# Side-chain swaps in a minibinder against glutaredoxin-2

Target, mitochondrial glutaredoxin-2: MGKEQARKIVEEAITKDKVVVFSKTYCPYCKMAKGSLDKVGAKYVVIELDNRNDGGAIQDALAEITGARTVPRVFISGKCIGGGSETQNLEKSGQLATMVA

Starting binder, 81 residues: SIRAFFARLARKFKAQIAEVAKKSPKIGSDLADDMAQMLDFYYNQLAEKGIEDLSGEQEAEIARILQEYFNLELANLIRQQ

Co-folded model of the target and the binder:
């Protein structure tokens, strides 16, 4: 999987859906982010990188785009808001509900 | 104390990561980031509850959980190579 193709996959995903979570199925911070999104009633798309052959290439592209390789990487309206802690902080402050409305 | 316990865990994983990095510096670097994140997660879960000390049994359980995460992520990174 080439770097250009992985970057295209990320760009298309975050353009197509308002809320996108790049995730791994065994990651507790990913569960935390999803939990916060569930609490505010968000509709979101999950891309589980550990279930994809191109997951590593996508992670590399996320590092280039956002400055961070770690999951979760959460996007709202095409902008990265951070990971699990950042998502939870926005949820607790009430801002997450506004952002996903 | 949980601070001392997590410092011991960090040293344990640092040693394991160093061995991985001999064969693949990129996988070693990625694991270092992942494990730092996981140690942070579990420390904060305990600290948020005001827990300052753990029994030996509790320490063993957290160490087991983190070792399982390490093994899963290592396998994933090798497969993605």
């Amino acid at each position: 999987m080439g770097k250009e193709q992985a970057r295209k996959i990320v760009e298309e995903a975050i353009t197509k859906d308002k809320v996108v979570v790049f995730s791994k199925t065994y990651c507790p911070y990913c569960k935390m982010a999803k939990g916060s999104l569930d609490k505010v009633g968000a509709k979101y798309v999950v891309i589980e990188l550990d279930n994809r052959n191109d997951g590593g290439a996508i992670q590399d592209a996320l590092a280039e785009i956002t400055g961070a390789r770690t999951v979760p990487r959460v996007f709202i309206s095409g902008k990265c808001i951070g990971g699990g802690s950042e998502t939870q902080n926005l949820e607790k402050s009430g801002q997450l509900a506004t952002m996903v409305a | 104390s949980i601070r001392a316990f997590f410092a011991r865990l960090a040293r344990k994983f640092k040693a394991q990561i160093a061995e991985v990095a001999k064969k693949s510096p990129k996988i070693g670097s990625d694991l270092a980031d992942d494990m730092a994140q996981m140690l942070d997660f579990y420390y904060n879960q305990l600290a948020e509850k005001g827990i300052e000390d753990l029994s030996g049994e509790q320490e063993a359980e957290i160490a087991r959980i983190l070792q399982e995460y390490f093994n899963l992520e290592l396998a994933n990174l090798i497969r993605q190579q």

The site on the target centred on Tyr26, Pro28, Tyr29 and Met32, a largely nonpolar patch with Lys24 beside it. It also took in the loop from Arg69 to Val71 and the stretch from Asp50 to Gly56. In the starting design, binder helix 2 lay against target Pro28, Tyr29, Met32 and Arg69, with outlying salt bridges to Asp60 and Lys92. Binder helix 3 covered target Lys24 and Tyr26 and ran on to the backbone around Gly55.

All structures and effects on binding described here came from computation, and none was measured in an experiment. Each variant was built from the parent, meaning the best design at that point, and compared with it.

## Contacts around target Arg69 and Tyr26

K26F+Q37S+N76V left predicted binding about unchanged, and the starting design remained the parent. Binder Lys26 had formed a salt bridge with target Asp60 while sitting near the like charge of Arg69, whereas Phe26 found no lasting partner. Binder Gln37 had rested against target Tyr29 and hydrogen-bonded to the Val71 backbone, but the shorter serine only grazed Tyr29. Binder Val76 stayed against target Asp50 and replaced the asparagine's hydrogen bond to Tyr26 with nonpolar contact. Binder Gln80 also lost its bond to the target Gly55 backbone. Either these polar contacts were worth little, or gains and losses cancelled.

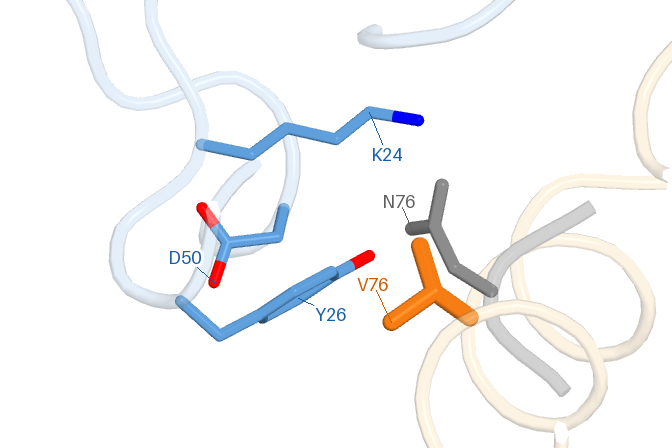
The N76V swap beside target Lys24, Tyr26 and Asp50, with the old side chain in gray, the new one in orange and target residues in blue. Here and below, any dashes link polar atoms that lie close in one sampled model; the text counts only contacts that most of the models share.

D33E scored above the parent and took its place. On binder helix 2, Asp33 had only just reached target Thr70. Glutamate, longer by one methylene, lay against both Arg69 and Thr70 and formed a salt bridge with the arginine. Binder Glu73 also settled against target Tyr26. Since the charge was the same, the gain probably came from reach.

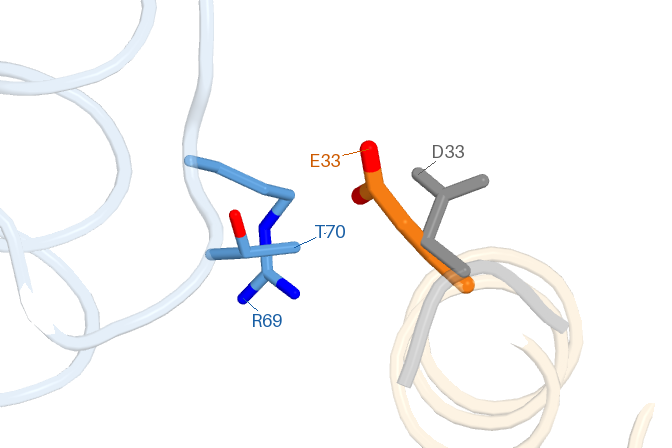
The D33E swap with target Arg69 and Thr70.

E73F ranked far worse and was dropped. Glu73, on binder helix 3, had made a salt bridge with target Lys24 and a hydrogen bond to Tyr26. Phenylalanine still lay against the tyrosine but could make neither polar bond. Binder Asp30, Gln37 and Leu72 also lost packing against the target, and new polar contacts from binder Asp34 and Asn44 did not compensate. This spot appeared to need a polar partner for the lysine and tyrosine more than it needed another ring.

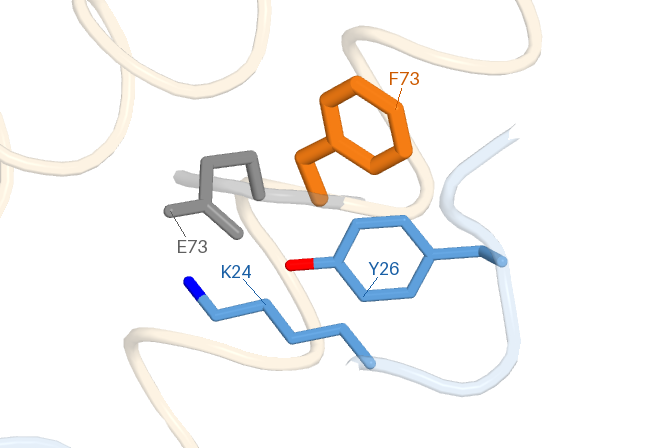
The E73F swap with target Lys24 and Tyr26.

## The Asp50 loop and the helix 2 face

R79K was predicted to be harmless but brought no gain, so the parent stood. Arg79, near the end of binder helix 3, had only brushed target Asp50, and lysine made a hydrogen bond to that residue's backbone. A bond from a flexible side chain at the rim may be worth little, because water competes for both partners.

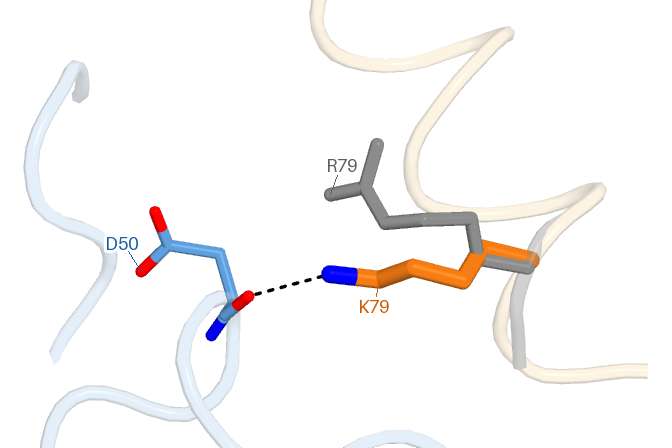
The R79K swap with target Asp50.

With K26R+E33T+Y42L, predicted binding was greatly reduced, and none of the swaps was kept. Binder Arg26 behaved as the lysine had, pairing with target Asp60 close to Arg69. Binder Thr33 gave up the salt bridge to target Arg69 and scarcely reached Thr70, while binder Leu42 lost the tyrosine's faint contact with target Pro28. The hydrogen bond from binder Asp40 to target Tyr29 disappeared too. Given the result for D33E, losing the glutamate was a likely cause, although this variant did not isolate it.

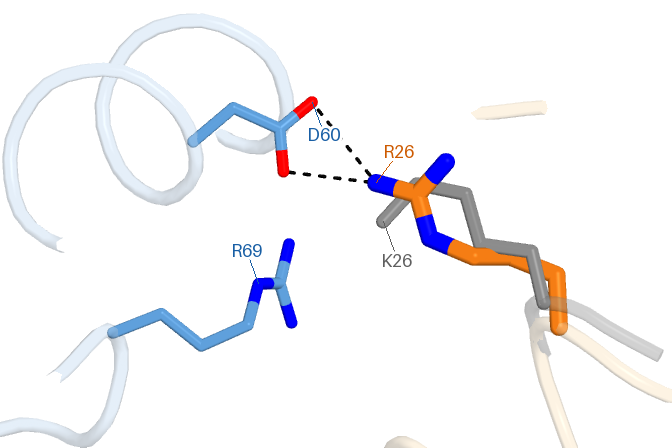
The K26R swap with target Asp60 and Arg69.

D30E+F41H scored far below the parent. Binder Glu30 kept the salt bridge to target Arg69 but no longer lay against it. Binder Phe41 had spanned target Pro28, Tyr29 and Met32, and the smaller, more polar histidine let go of Pro28. Despite some new contacts nearby, helix 2 lost its polar links to target Asp60, Val71 and Tyr29. Poorer cover of the nonpolar patch was a plausible reason, but either swap could have disturbed the helix.

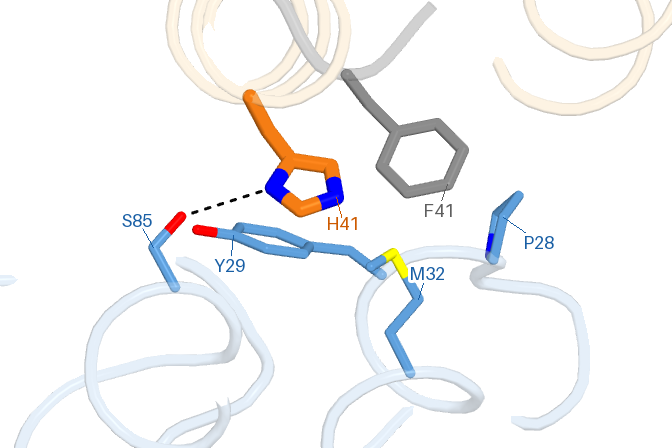
The F41H swap with target Pro28, Tyr29, Met32 and Ser85.

K26Y+D30S+Q37S was predicted to be harmful and was set aside. The new tyrosine at binder position 26 hydrogen-bonded to target Asp60 and Arg69, and binder Ser30 to Arg69, so both positions exchanged salt bridges for bonds from neutral groups. Binder Ser37 lost the glutamine's bond to the target Val71 backbone and its close fit against Tyr29 and Thr70. Q37S had also appeared in a variant that ranked level with its parent, so the cost may have come from loosening several contacts with this loop together.

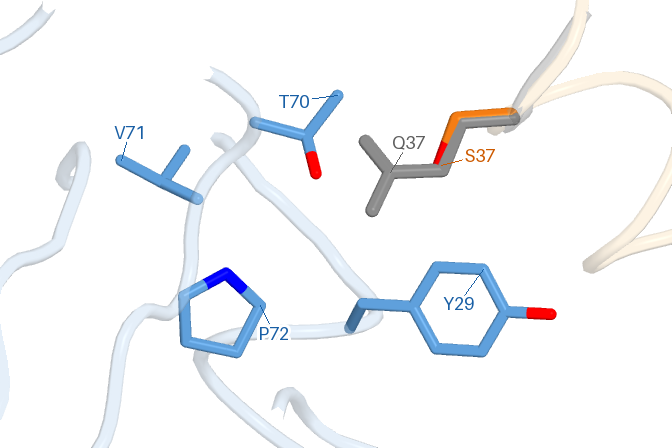
The Q37S swap with target Tyr29, Thr70, Val71 and Pro72.

## The end of helix 3

R79Y ranked worse than the parent. Where binder Arg79 had skimmed target Asp50, tyrosine leaned against target Asn53 and hydrogen-bonded to it. These added contacts did not explain the result. Arginine and lysine had ranked alike, so a positive charge near the acidic Asp50 may have been useful.

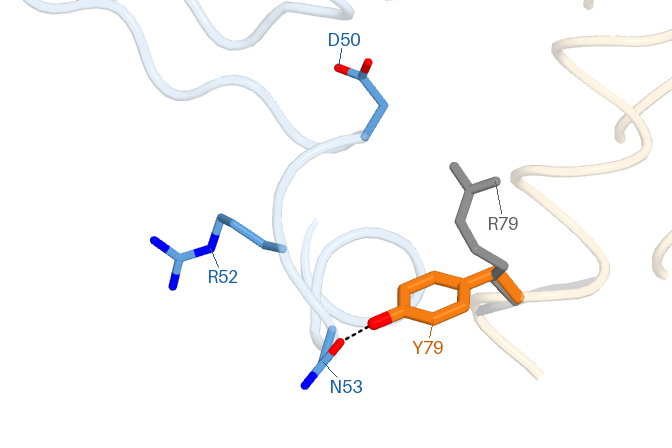
The R79Y swap with target Asp50, Arg52 and Asn53.

L77V+Q80E reduced predicted binding and was not kept. Binder Val77 lost the leucine's marginal contact with target Arg69. Binder Gln80 had hydrogen-bonded to the backbone of target Arg52, Gly55 and Gly56, and of these bonds glutamate kept only that to Gly56. Binder Arg79 picked up backbone bonds nearby, while binder Asn76 lost its bond to target Tyr26. An amide can both donate and accept hydrogen bonds, whereas a carboxylate only accepts, which may have mattered here. The share due to L77V remained unknown.

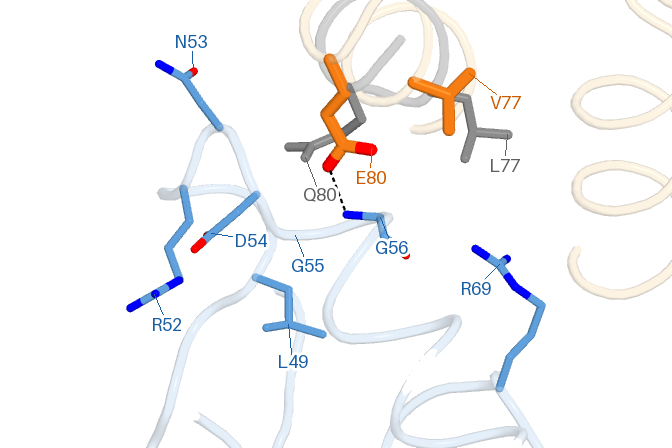
The Q80E and L77V swaps with target Leu49, Arg52 through Gly56, and Arg69.

## The target's loops and central patch

E33Y was predicted to be very harmful. Binder Glu33 had held target Arg69 and Thorough contact with Thr70, but tyrosine made no stable contact with the target at all. With no other contact changing, this single swap pointed directly to position 33. Taken with aspartate and threonine, it suggested that the position needed both length and negative charge.

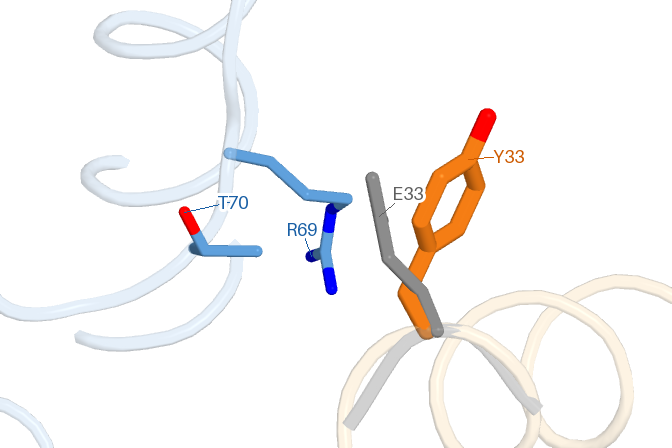
The E33Y swap with target Arg69 and Thr70.

D34E+F41L+L72F ranked far worse than the parent. Binder Glu34 kept the aspartate's salt bridge to target Arg69 and added links to Lys24 and Gln59, and binder Phe72 lay against target Tyr26 as leucine had. Binder Leu41, however, touched only target Tyr29, losing Pro28 and Met32. Other binder residues made new contacts with the patch, while binder Glu33 lost target Thr70 and binder Gln37 lost target Tyr29 and Val71. Both variants that replaced Phe41 had fared very poorly, hinting that its broad nonpolar ring mattered, though neither changed it alone.

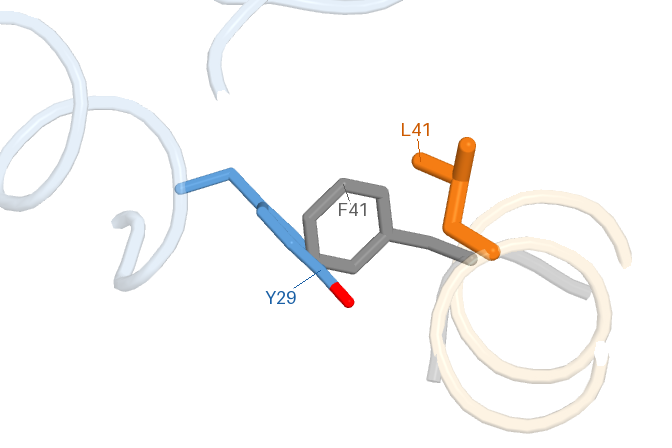
The F41L swap with target Tyr29, the old binder superimposed on the new pose.

Q80H scored below the parent and was discarded. Binder His80 still rested against target Gly55 and Gly56 and bonded to the backbone of Arg52 and Gly56, but the bond to Gly55 was gone. Binder Glu73 also eased away from target Tyr26, and binder Arg79 gained a bond to the target Asp50 backbone. The rigid ring may have fitted less well than a flexible amide. The missing Gly55 bond was probably not the whole reason, since K26F+Q37S+N76V had lost it without a net cost.

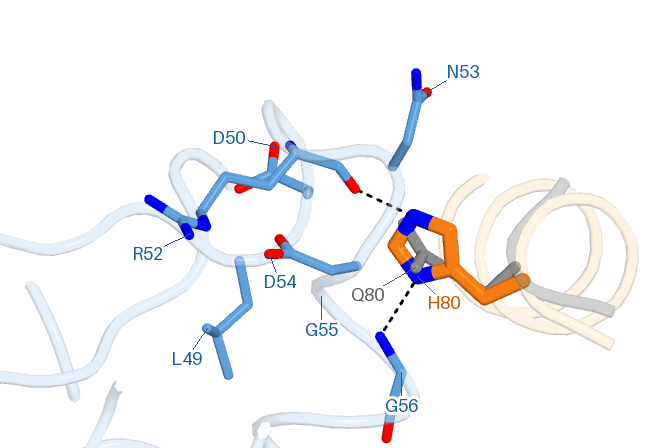
The Q80H swap with target Leu49, Asp50 and Arg52 through Gly56.

## Positions facing target Arg69, Pro28 and Tyr26

D30Y+M38D improved predicted binding, and both swaps joined D33E in the parent. Binder Tyr30 lay against target Arg69 without the aspartate's salt bridge, and binder Asp38 touched target Pro28 as methionine had. Binder Lys26 lost its salt bridge to target Asp60, and binder Asn76 its hydrogen bond to target Tyr26, so the contacts offered no clear reason for the gain. An aromatic ring can interact favorably with arginine's flat, charged end, which may have helped, but the two swaps were not tested separately.

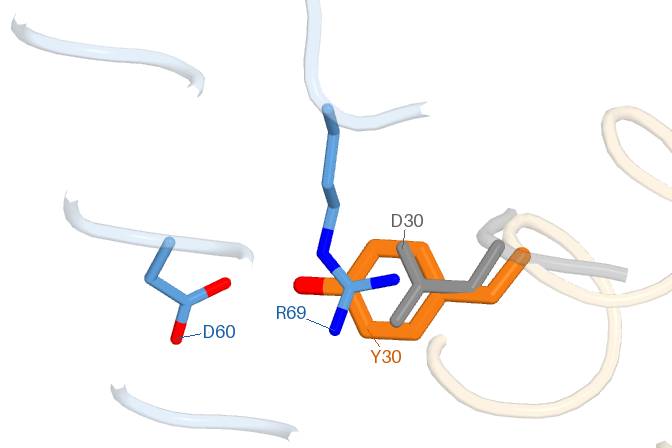
The D30Y swap with target Asp60 and Arg69.

Y30F+Y69L+L72K ranked better and became the parent. Binder Phe30 stayed against target Arg69, suggesting that the hydroxyl was dispensable. Binder Tyr69 had contacted target Pro28, whereas leucine reached both Pro28 and Tyr26. Binder Lys72 preserved the contact with target Tyr26, presumably through its hydrocarbon stem. On helix 2, binder Tyr42 took over from Asp38 against target Pro28, and binder Asn44 gained a hydrogen bond to target Tyr29. The helices may have seated better around the patch, but no single swap could be credited.

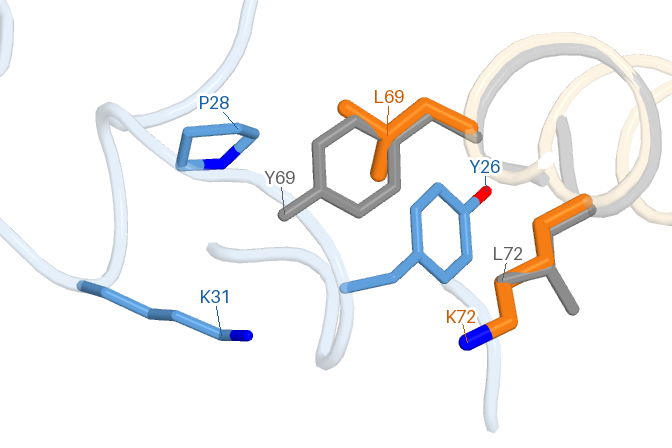
The Y69L and L72K swaps with target Tyr26, Pro28 and Lys31.

F30E+K72W scored far below the parent and was dropped. Binder Phe30 and Lys72 had lain against target Arg69 and Tyr26, respectively. The variant could not be placed reliably on the target, so there were no new contacts to interpret. Glutamate at position 30 and an aromatic ring at 72 had each appeared in an earlier variant that ranked very poorly, always alongside other swaps.

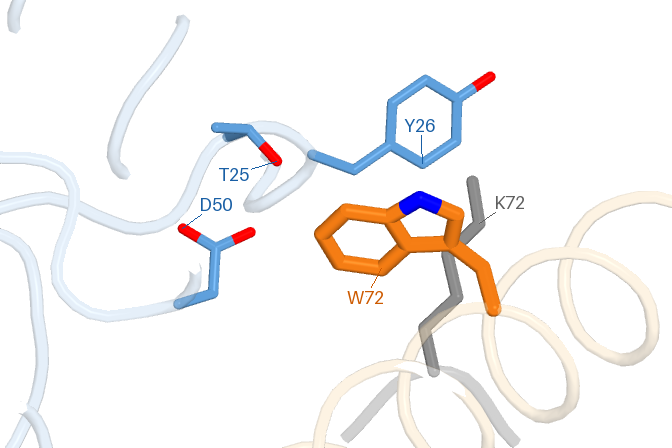
The K72W swap with target Thr25, Tyr26 and Asp50.

## The edge near target Met32

Q45M left predicted binding essentially unchanged and was not carried forward. Binder Gln45 had made only glancing contact with target Met32, and methionine found no regular partner. The links from binder Asn44 to target Tyr29 and from binder Glu48 to target Lys92 were lost, while binder Arg79 bonded to the target Asp50 backbone. Those lost links therefore seemed to contribute little.

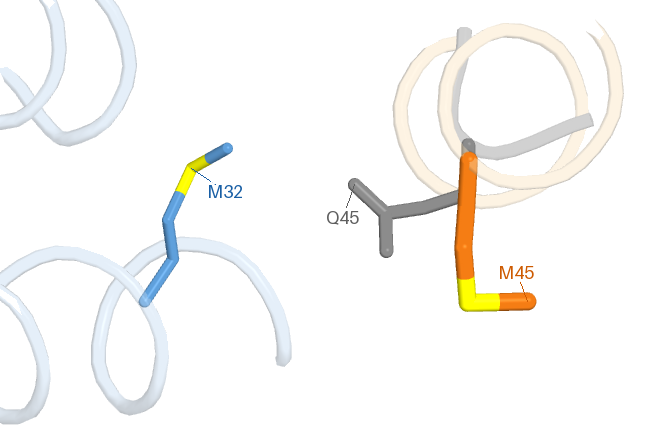
The Q45M swap with target Met32.

## What the target wants from a binder

The best design overall came from the Y30F+Y69L+L72K variant. Relative to the start it carried D30F+D33E+M38D+Y69L+L72K, and it ranked far better, with a confidently predicted interface.

Final binder: SIRAFFARLARKFKAQIAEVAKKSPKIGSFLAEDMAQDLDFYYNQLAEKGIEDLSGEQEAEIARILQELFNKELANLIRQQ

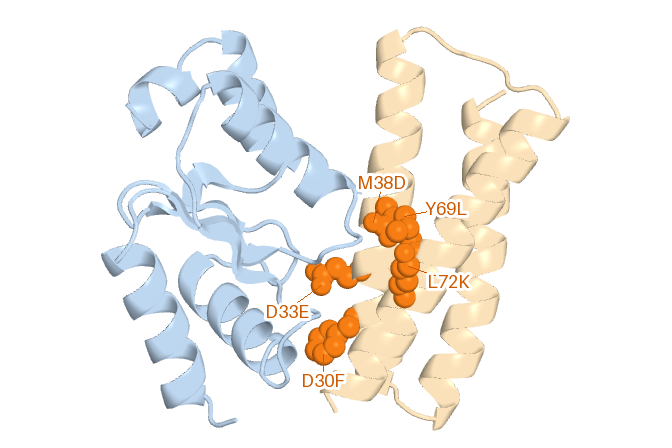
The whole final complex, with the target in pale blue, the binder in pale orange and the side chains that differ from the start as orange spheres.

The clearest preferences came from single swaps. The predictions favored glutamate at binder position 73, pairing with target Lys24 and Tyr26, and glutamine at 80, bonding to the target backbone at Arg52, Gly55 and Gly56. They also favored glutamate at binder position 33, although in the final design it lay against target Thr70 without the earlier salt bridge to Arg69. At binder position 79, either arginine or lysine served.

Evidence from combined swaps was less certain. It favored an aromatic ring at binder position 30 against target Arg69, and phenylalanine at 41 across target Pro28, Tyr29 and Met32. Around target Tyr26, it favored leucine at binder position 69 together with lysine at 72. Binder Gln37 and Asp40 supplied hydrogen bonds to target Val71 and Tyr29, but their separate worth was not established.

The predictions argued against aromatic replacements at binder positions 33, 73, 79 and 80. More tentatively, they disfavored smaller side chains at 41, bulky rings at 72 and glutamate at 30 or 80. Extra contacts at the rim did not by themselves improve predicted binding, which seemed to depend on covering the central patch and reaching the groups around it with side chains of suitable length and chemistry.